# Reading the interface of a minibinder against an Entotheonella DUF4258 protein

The target is a DUF4258 domain-containing protein from Entotheonella, and the sequence here may be just one domain of it.

Target sequence: MQWPDWWEWELEISPHVEKRMGDRDFTEIDLRTMLENADAYRTDVVEGRWLIETQHRRNRWHVIVEPDPVESLLVVITAYPVDR

The site combines a helix bearing Pro15, His16, Glu18, Lys19 and Arg20 with neighbouring strands and loops. These offer nonpolar side chains such as Val75 and Ile77, along with acids such as Glu12, Asp44 and Glu66.

Starting binder, a helical design of 87 residues: EEEEEDEELLEEILELLEDYYKDYGGNEEVKEIVKSLSKSELKLLKKYLEGLLNDDDEYIRRVPSSEFLFLRRIWRRFRRAFRRSQR

Modelled complex:
């Protein structure tokens, strides 16, 4: 699969995702693994954001990201499990 | 009367910040940062904190980019303030 230029950018974790990692929903390592193992990506509802389809702990997950080309950061807006 | 409502909003935000991360709501630099925000900025911050404490992913993924840029900047300030208190 061909990845966009921002795929390799450093992550900036949103306050929402940071809280979820503190609550033990997933770790930073889990998040990086979810991005590395993504099945697909498509545009999300807010312009400039992307929905990444992946898996974690045998569940489907969506990771919402927004590339910031000014700082060369990939901002992780949220990440949540989805029904099959 | 407006002053009292603003103080209540400030107190609510500090309680939400404490719920978000222990010792954020009690941190003096964090309090000063929150006190420096306009009323519209305070309302945005409160709404976002309520969203994340309620795990409202649909709201979070729909926060406009301009509002989220403000939130990113304010959280960087919060993190710096907290790190300084850890020394």
């Amino acid at each position: 699969m061909q990845w966009p230029d921002w795929w390799e950018w450093e992550l900036e974790i949103s306050p929402h995702v940071e809280k979820r990692m503190g609550d033990r929903d997933f770790t930073e390592i889990d998040l990086r693994t979810m991005l590395e193992n993504a099945d697909a990506y498509r545009t999300d509802v807010v312009e400039g954001r992307w929905l990444i389809e992946t898996q974690h702990r045998r569940n489907r997950w969506h990771v919402i990201v927004e590339p910031d080309p000014v700082e060369s950061l990939l901002v992780v807006i949220t990440a949540y499990p989805v029904d099959r | 009367e407006e002053e009292e409502e603003d103080e209540e909003l400030l107190e609510e935000i500090l309680e939400l910040l404490e719920d978000y991360y222990k010792d954020y709501g009690g941190n003096e630099e964090v309090k000063e940062i929150v006190k420096s925000l306009s009323k519209s900025e305070l309302k945005l911050l409160k709404k976002y904190l309520e969203g994340l404490l309620n795990d409202d992913d649909e709201y979070i993924r729909r926060v406009p980019s301009s509002e989220f840029l403000f939130l990113r900047r304010i959280w960087r300030r919060f993190r710096r303030a907290f790190r300084r208190s850890q020394r």

All structures and outcomes here are computed predictions, not experimental measurements. Each mutant is compared with the parent, meaning the best design up to that point.

## 1. I60V

When introduced into this binder, I60V has no predicted effect on binding. Ile60, in binder helix 5, lies against the target's His16 and Ile77. Valine is a methylene shorter and reaches only His16, so the Ile77 contact seems dispensable. The parent keeps Ile60.

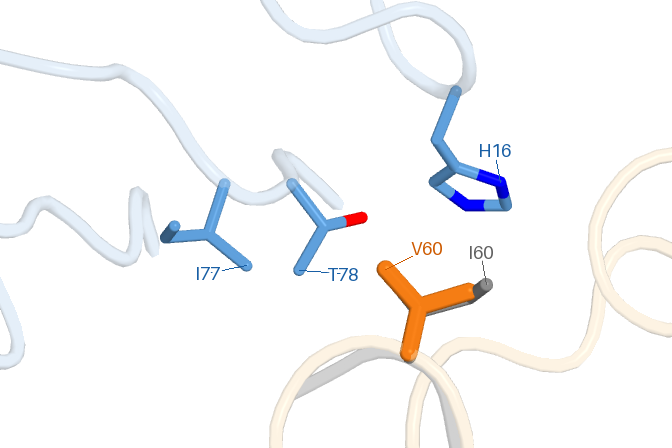
I60V near the target's His16, Ile77 and Thr78, with the old side chain gray, the new one orange and target residues blue. These views use one predicted model apiece and draw its polar contacts as dashes; a bond that most other predictions lack is treated as absent in the text.

## 2. L53A+R76I

In this binder, L53A+R76I reduces predicted binding. Leu53 in helix 4 rests against the target's Lys19, which alanine only grazes. Arg76 in helix 6 forms salt bridges with the target's Glu12 and Glu71, while isoleucine finds no lasting partner. The binder's Tyr21 also takes over Tyr20's hydrogen bond to the target's Pro15 backbone. Either mutation could be responsible, and neither is kept.

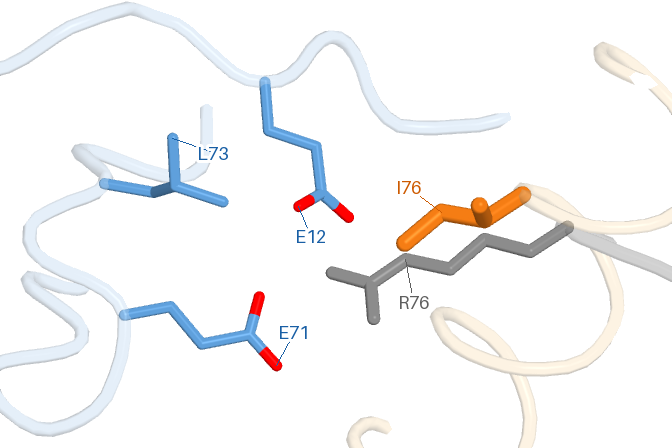
R76I with the target's Glu12, Glu71 and Leu73.

## 3. P64Q

Swapped into the parent, P64Q is not expected to alter binding. Pro64 sits in a binder loop and only brushes the target's Arg49. Glutamine brushes Val46 as well, but makes no firm interaction, which fits a peripheral position. Proline stays.

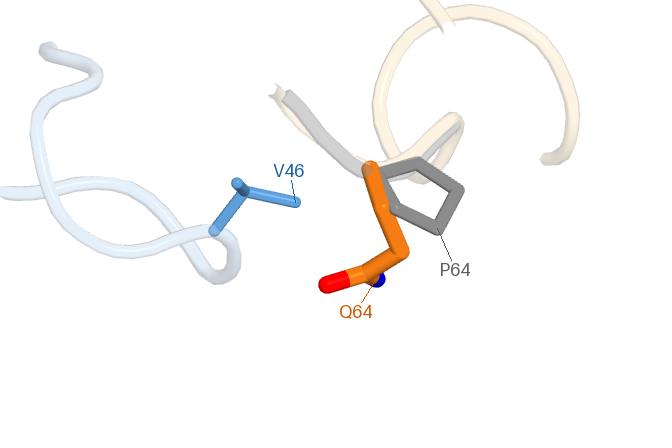
P64Q beside the target's Val46.

## 4. L52R

With L52R, predicted affinity worsens. Leu52 in helix 4 covers the target's Pro15 and His16. Arginine lies against His16 and Lys19 instead, and the binder's Tyr21 replaces Tyr20 at Pro15. A long cationic side chain is probably a poor match for a helix already carrying Lys19 and Arg20. The mutation is dropped.

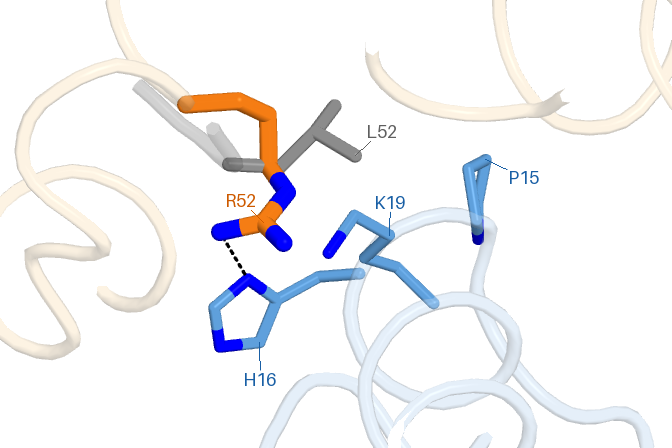
L52R with the target's Pro15, His16 and Lys19.

## 5. L52V

The L52V mutant is predicted to bind more tightly than the parent. Valine also trades the target's Pro15 for Lys19 while keeping His16. Since arginine has the same partners, their identity cannot explain the gain. More likely, a compact nonpolar group fits here without adding charge or displacing the binder's Tyr20. This becomes the parent.

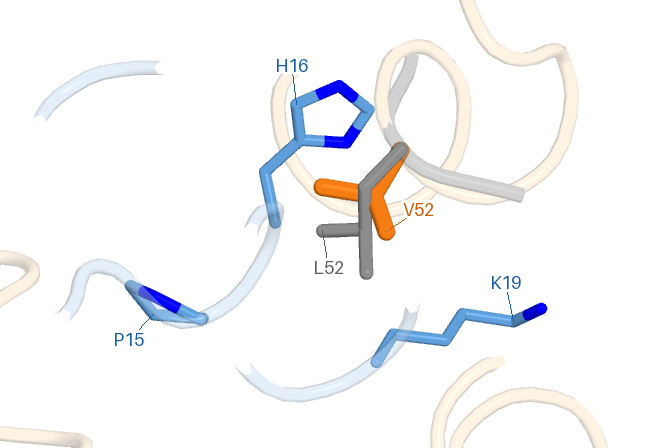
L52V with the target's Pro15, His16 and Lys19.

## 6. D55Q+I60K+R72Y+R76F

Introducing D55Q+I60K+R72Y+R76F severely impairs predicted binding. In the parent, the binder's loop residue Asp55 pairs with the target's Arg20, Arg72 with Glu12 and Asp68, and Arg76 with Glu12 and Glu71. The mutant neutralizes those binder charges and puts a lysine where Ile60 meets the target's His16 and Ile77. It cannot be placed reliably on the target, so its contacts are unknown and no single mutation can be blamed. The parent stands.

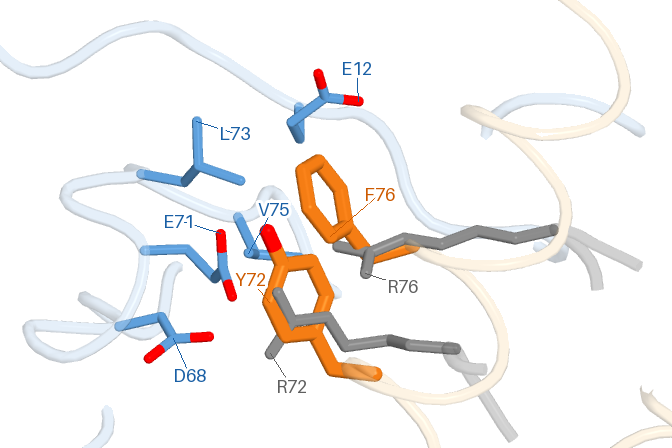
R72Y and R76F with the target's Glu12, Asp68, Glu71, Leu73 and Val75.

## 7. W75F

In this binder, W75F leaves predicted binding about the same. Trp75 in helix 6 sits against the target's Pro15, and phenylalanine does too, suggesting that the smaller ring suffices. Hydrogen bonds from binder Tyr20 to target Glu18 and from binder Arg79 to the target's Ile13 backbone disappear at no evident cost. The parent keeps Trp75.

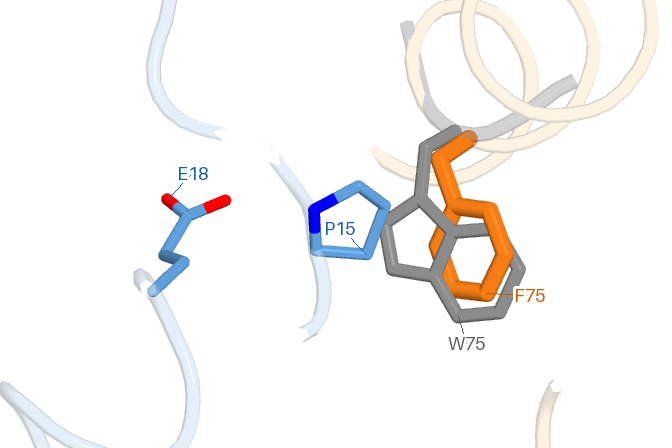
W75F with the target's Pro15 and Glu18.

## 8. Y48N+L53Y+D57K+R61Q

Swapped into the parent, Y48N+L53Y+D57K+R61Q sharply weakens predicted binding. Helix 5 loses a whole polar network. Its Asp57 hydrogen-bonds to the target's His16 and Thr78, pairs with Arg20 and touches Tyr80, whereas lysine holds none of these. Its Arg61 engages the target's Asp44, Ile64 and Tyr80, but glutamine retains only the backbone hydrogen bond to Arg49.

In helix 4, Asn48 hardly reaches the target's Pro15 and Tyr53 lets go of Lys19. Charge reversal beside the target's Arg20 is a plausible culprit, though it is not tested alone. Nothing is carried forward.

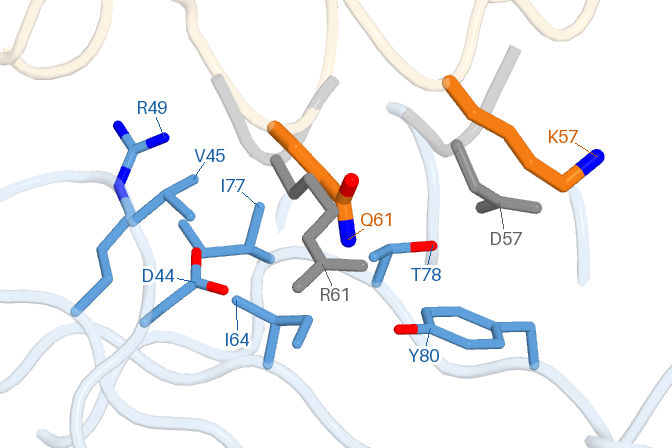
R61Q and D57K with the target's Asp44, Val45, Arg49, Ile64, Ile77, Thr78 and Tyr80.

## 9. I60N

Predicted affinity drops with I60N. Asparagine keeps the target's His16 and loses Ile77, just as valine does in mutant 1. Because valine is tolerated, the likelier problem is a polar amide partly buried without a compensating hydrogen bond. Ile60 stays.

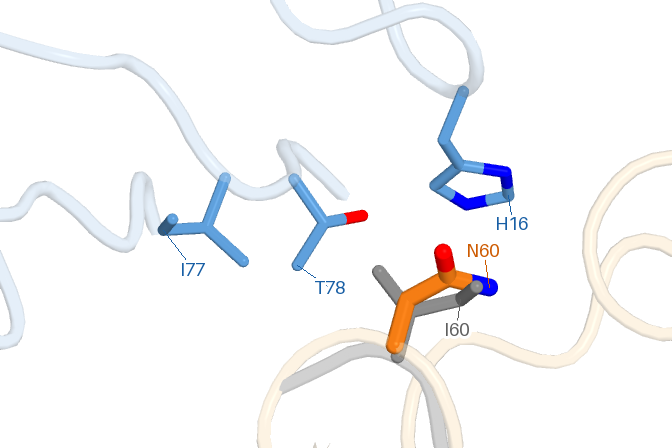
I60N with the target's His16, Ile77 and Thr78.

## 10. S65Y

The S65Y complex is modelled as about as tight as the parent's. Ser65 in helix 6 hydrogen-bonds to the target's Glu66, while tyrosine leans against that residue instead. The added surface may offset the lost bond, or neither may matter much. Serine is retained.

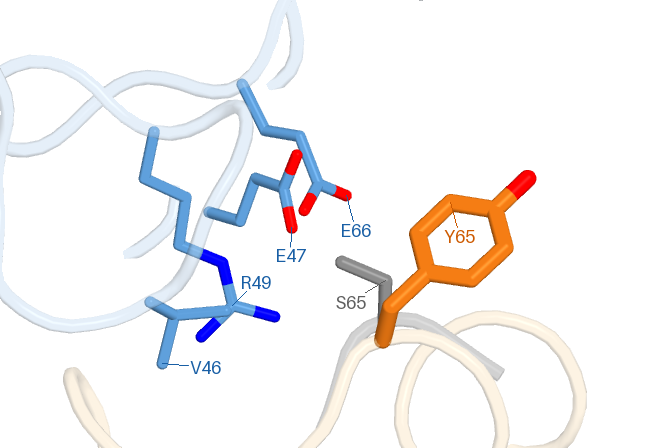
S65Y with the target's Val46, Glu47, Arg49 and Glu66.

## 11. Y48M

When introduced into this binder, Y48M impairs predicted binding. Tyr48 in helix 4 sets its ring against the target's Pro15 and hydrogen-bonds to the His16 backbone. Methionine maintains neither interaction. The binder's Leu71 picks up Pro15, while its Phe68 loses the target's Val75. Aromatic faces stack well on proline, and a flexible chain may be a poor substitute. The mutation is discarded.

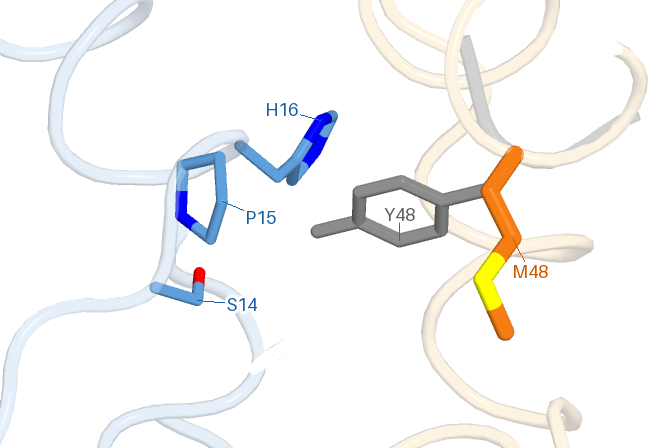
Y48M with the target's Ser14, Pro15 and His16.

## 12. G26K+R83E

In this binder, G26K+R83E boosts predicted binding. Neither position 26 in helix 2 nor position 83 in helix 6 has a persistent target contact, before or after. The binder's Tyr21 replaces Tyr20 at the target's Pro15, but that switch also appears in weaker mutants, so the contacts do not explain the gain. An effect on the binder's own fold is possible. Both mutations enter the parent.

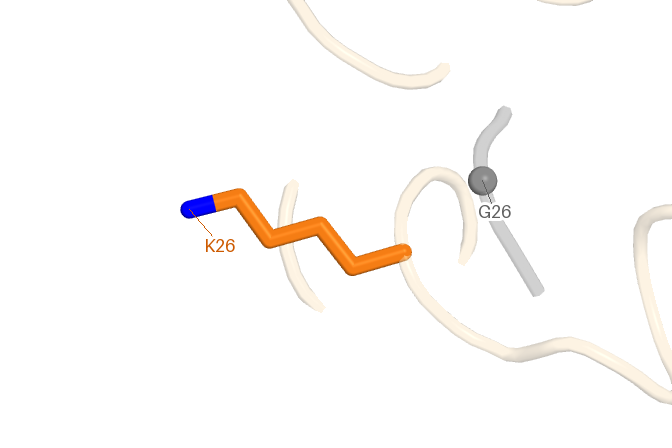
G26K, with no target residue close enough to draw.

## 13. Y20R+R61P+F68V+R72A

Swapped into the parent, Y20R+R61P+F68V+R72A greatly impairs predicted binding. No dependable bound arrangement emerges. In the parent, binder Tyr20 touches the target's Lys19, and Phe68 in helix 6 spans Ser14, Pro15, Val75 and Ile77. The mutant removes both rings, along with the salt bridges of binder Arg61 and Arg72, and proline may distort helix 5. These effects cannot be separated, and the set is dropped.

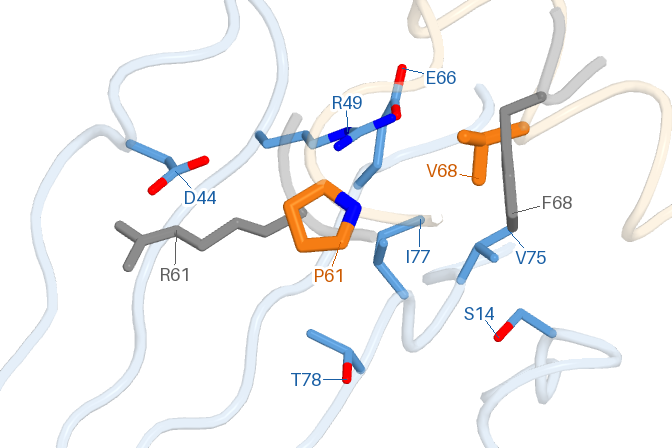
R61P and F68V with the target's Ser14, Asp44, Arg49, Glu66, Val75, Ile77 and Thr78.

## 14. E18D

With E18D, predicted affinity is maintained. This is the binder's own Glu18, in helix 1. Neither it nor the shorter aspartate engages the target consistently, and the charge is preserved, so little change makes sense. The parent keeps glutamate.

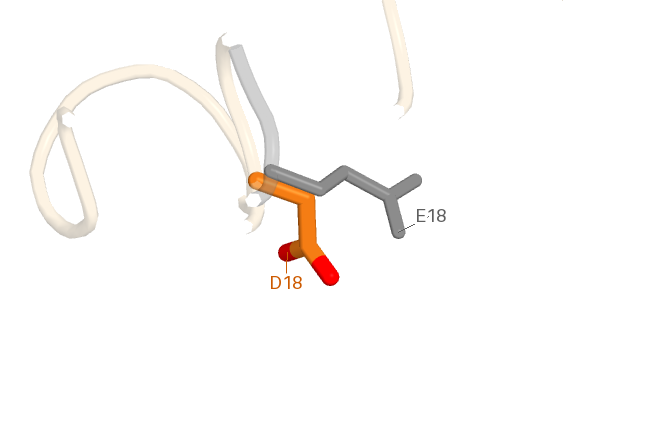
E18D on the binder, with no target residue near enough to show.

## 15. D57L+I60S+S65R+W75Y

The D57L+I60S+S65R+W75Y mutant is predicted to bind far less tightly than the parent. Its position on the target is too uncertain to read contacts from. Leucine cannot reproduce Asp57's bonds to the target's His16, Arg20 and Thr78, and serine makes position 60 polar. Also replaced are Ser65, partner of the target's Glu66, and Trp75, partner of Pro15 and Glu18. Mutant 9 makes the serine a suspect, but the shares are unknown. None is kept.

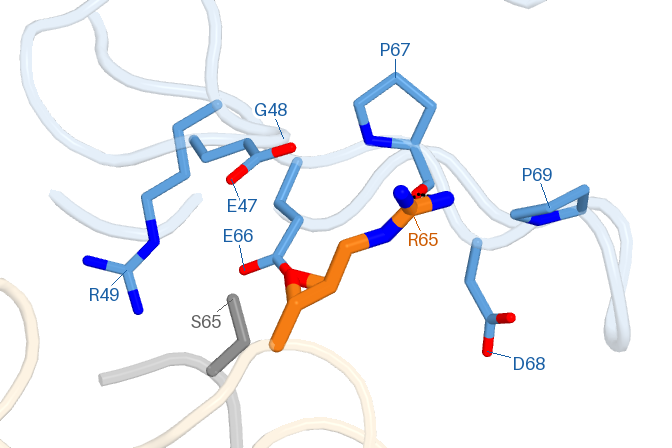
S65R with the target's Glu47, Gly48, Arg49, Glu66, Pro67, Asp68 and Pro69.

## 16. G25A+Y48F+D55G+W75F

Introducing G25A+Y48F+D55G+W75F improves predicted binding. Phe48 and Phe75 both keep a ring against the target's Pro15, while giving up hydrogen bonds to the His16 backbone and Glu18, respectively. Gly55 loses the salt bridge to the target's Arg20 and only skims His16. Position 25, in helix 2, stays off the interface.

The binder's Tyr20 returns to Pro15 in place of Tyr21, and its Asp19 gains a backbone hydrogen bond to the target's Lys19. W75F alone is neutral in an earlier parent, and no single mutation can take the credit here. All four are kept.

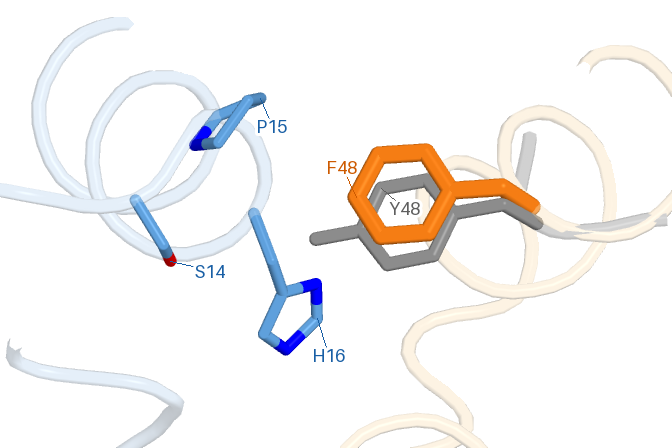
Y48F with the target's Ser14, Pro15 and His16.

## The best design

Mutant 16 is the best overall, carrying G25A+G26K+Y48F+L52V+D55G+W75F+R83E relative to the start. It is predicted to bind far better than the starting design, and its interface is modelled with confidence.

Final sequence: EEEEEDEELLEEILELLEDYYKDYAKNEEVKEIVKSLSKSELKLLKKFLEGVLNGDDEYIRRVPSSEFLFLRRIFRRFRRAFERSQR

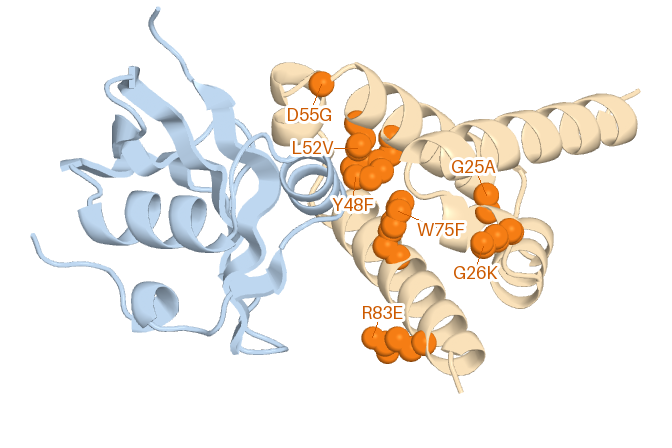
The final complex, with the target pale blue, the binder pale orange and side chains that differ from the start as orange spheres.

## What this target wants

The predictions favor aromatic rings around the target's Pro15, supplied by binder Tyr20, Phe48 and Phe75. The hydroxyl at 48 and the indole at 75 appear optional. Beside the target's His16, they favor compact nonpolar residues: valine at 52, and isoleucine or valine at 60. Binder Phe68 adds nonpolar cover over the target's Ile77.

The best models also keep complementary charges. Binder Asp57 faces the target's Arg20, Arg61 faces Asp44, and Arg72 and Arg76 face the acidic patch of Glu12, Asp68 and Glu71. These residues, like Tyr20 and Phe68, are only changed in combinations, so their individual importance is inferred. Asp55's salt bridge can be spared in the final context, and positions 18, 64 and 65 tolerate the single substitutions tried.

The predictions argue against arginine at 52, asparagine at 60, methionine at 48, and combinations that strip out the charge pairing of helix 5 or helix 6.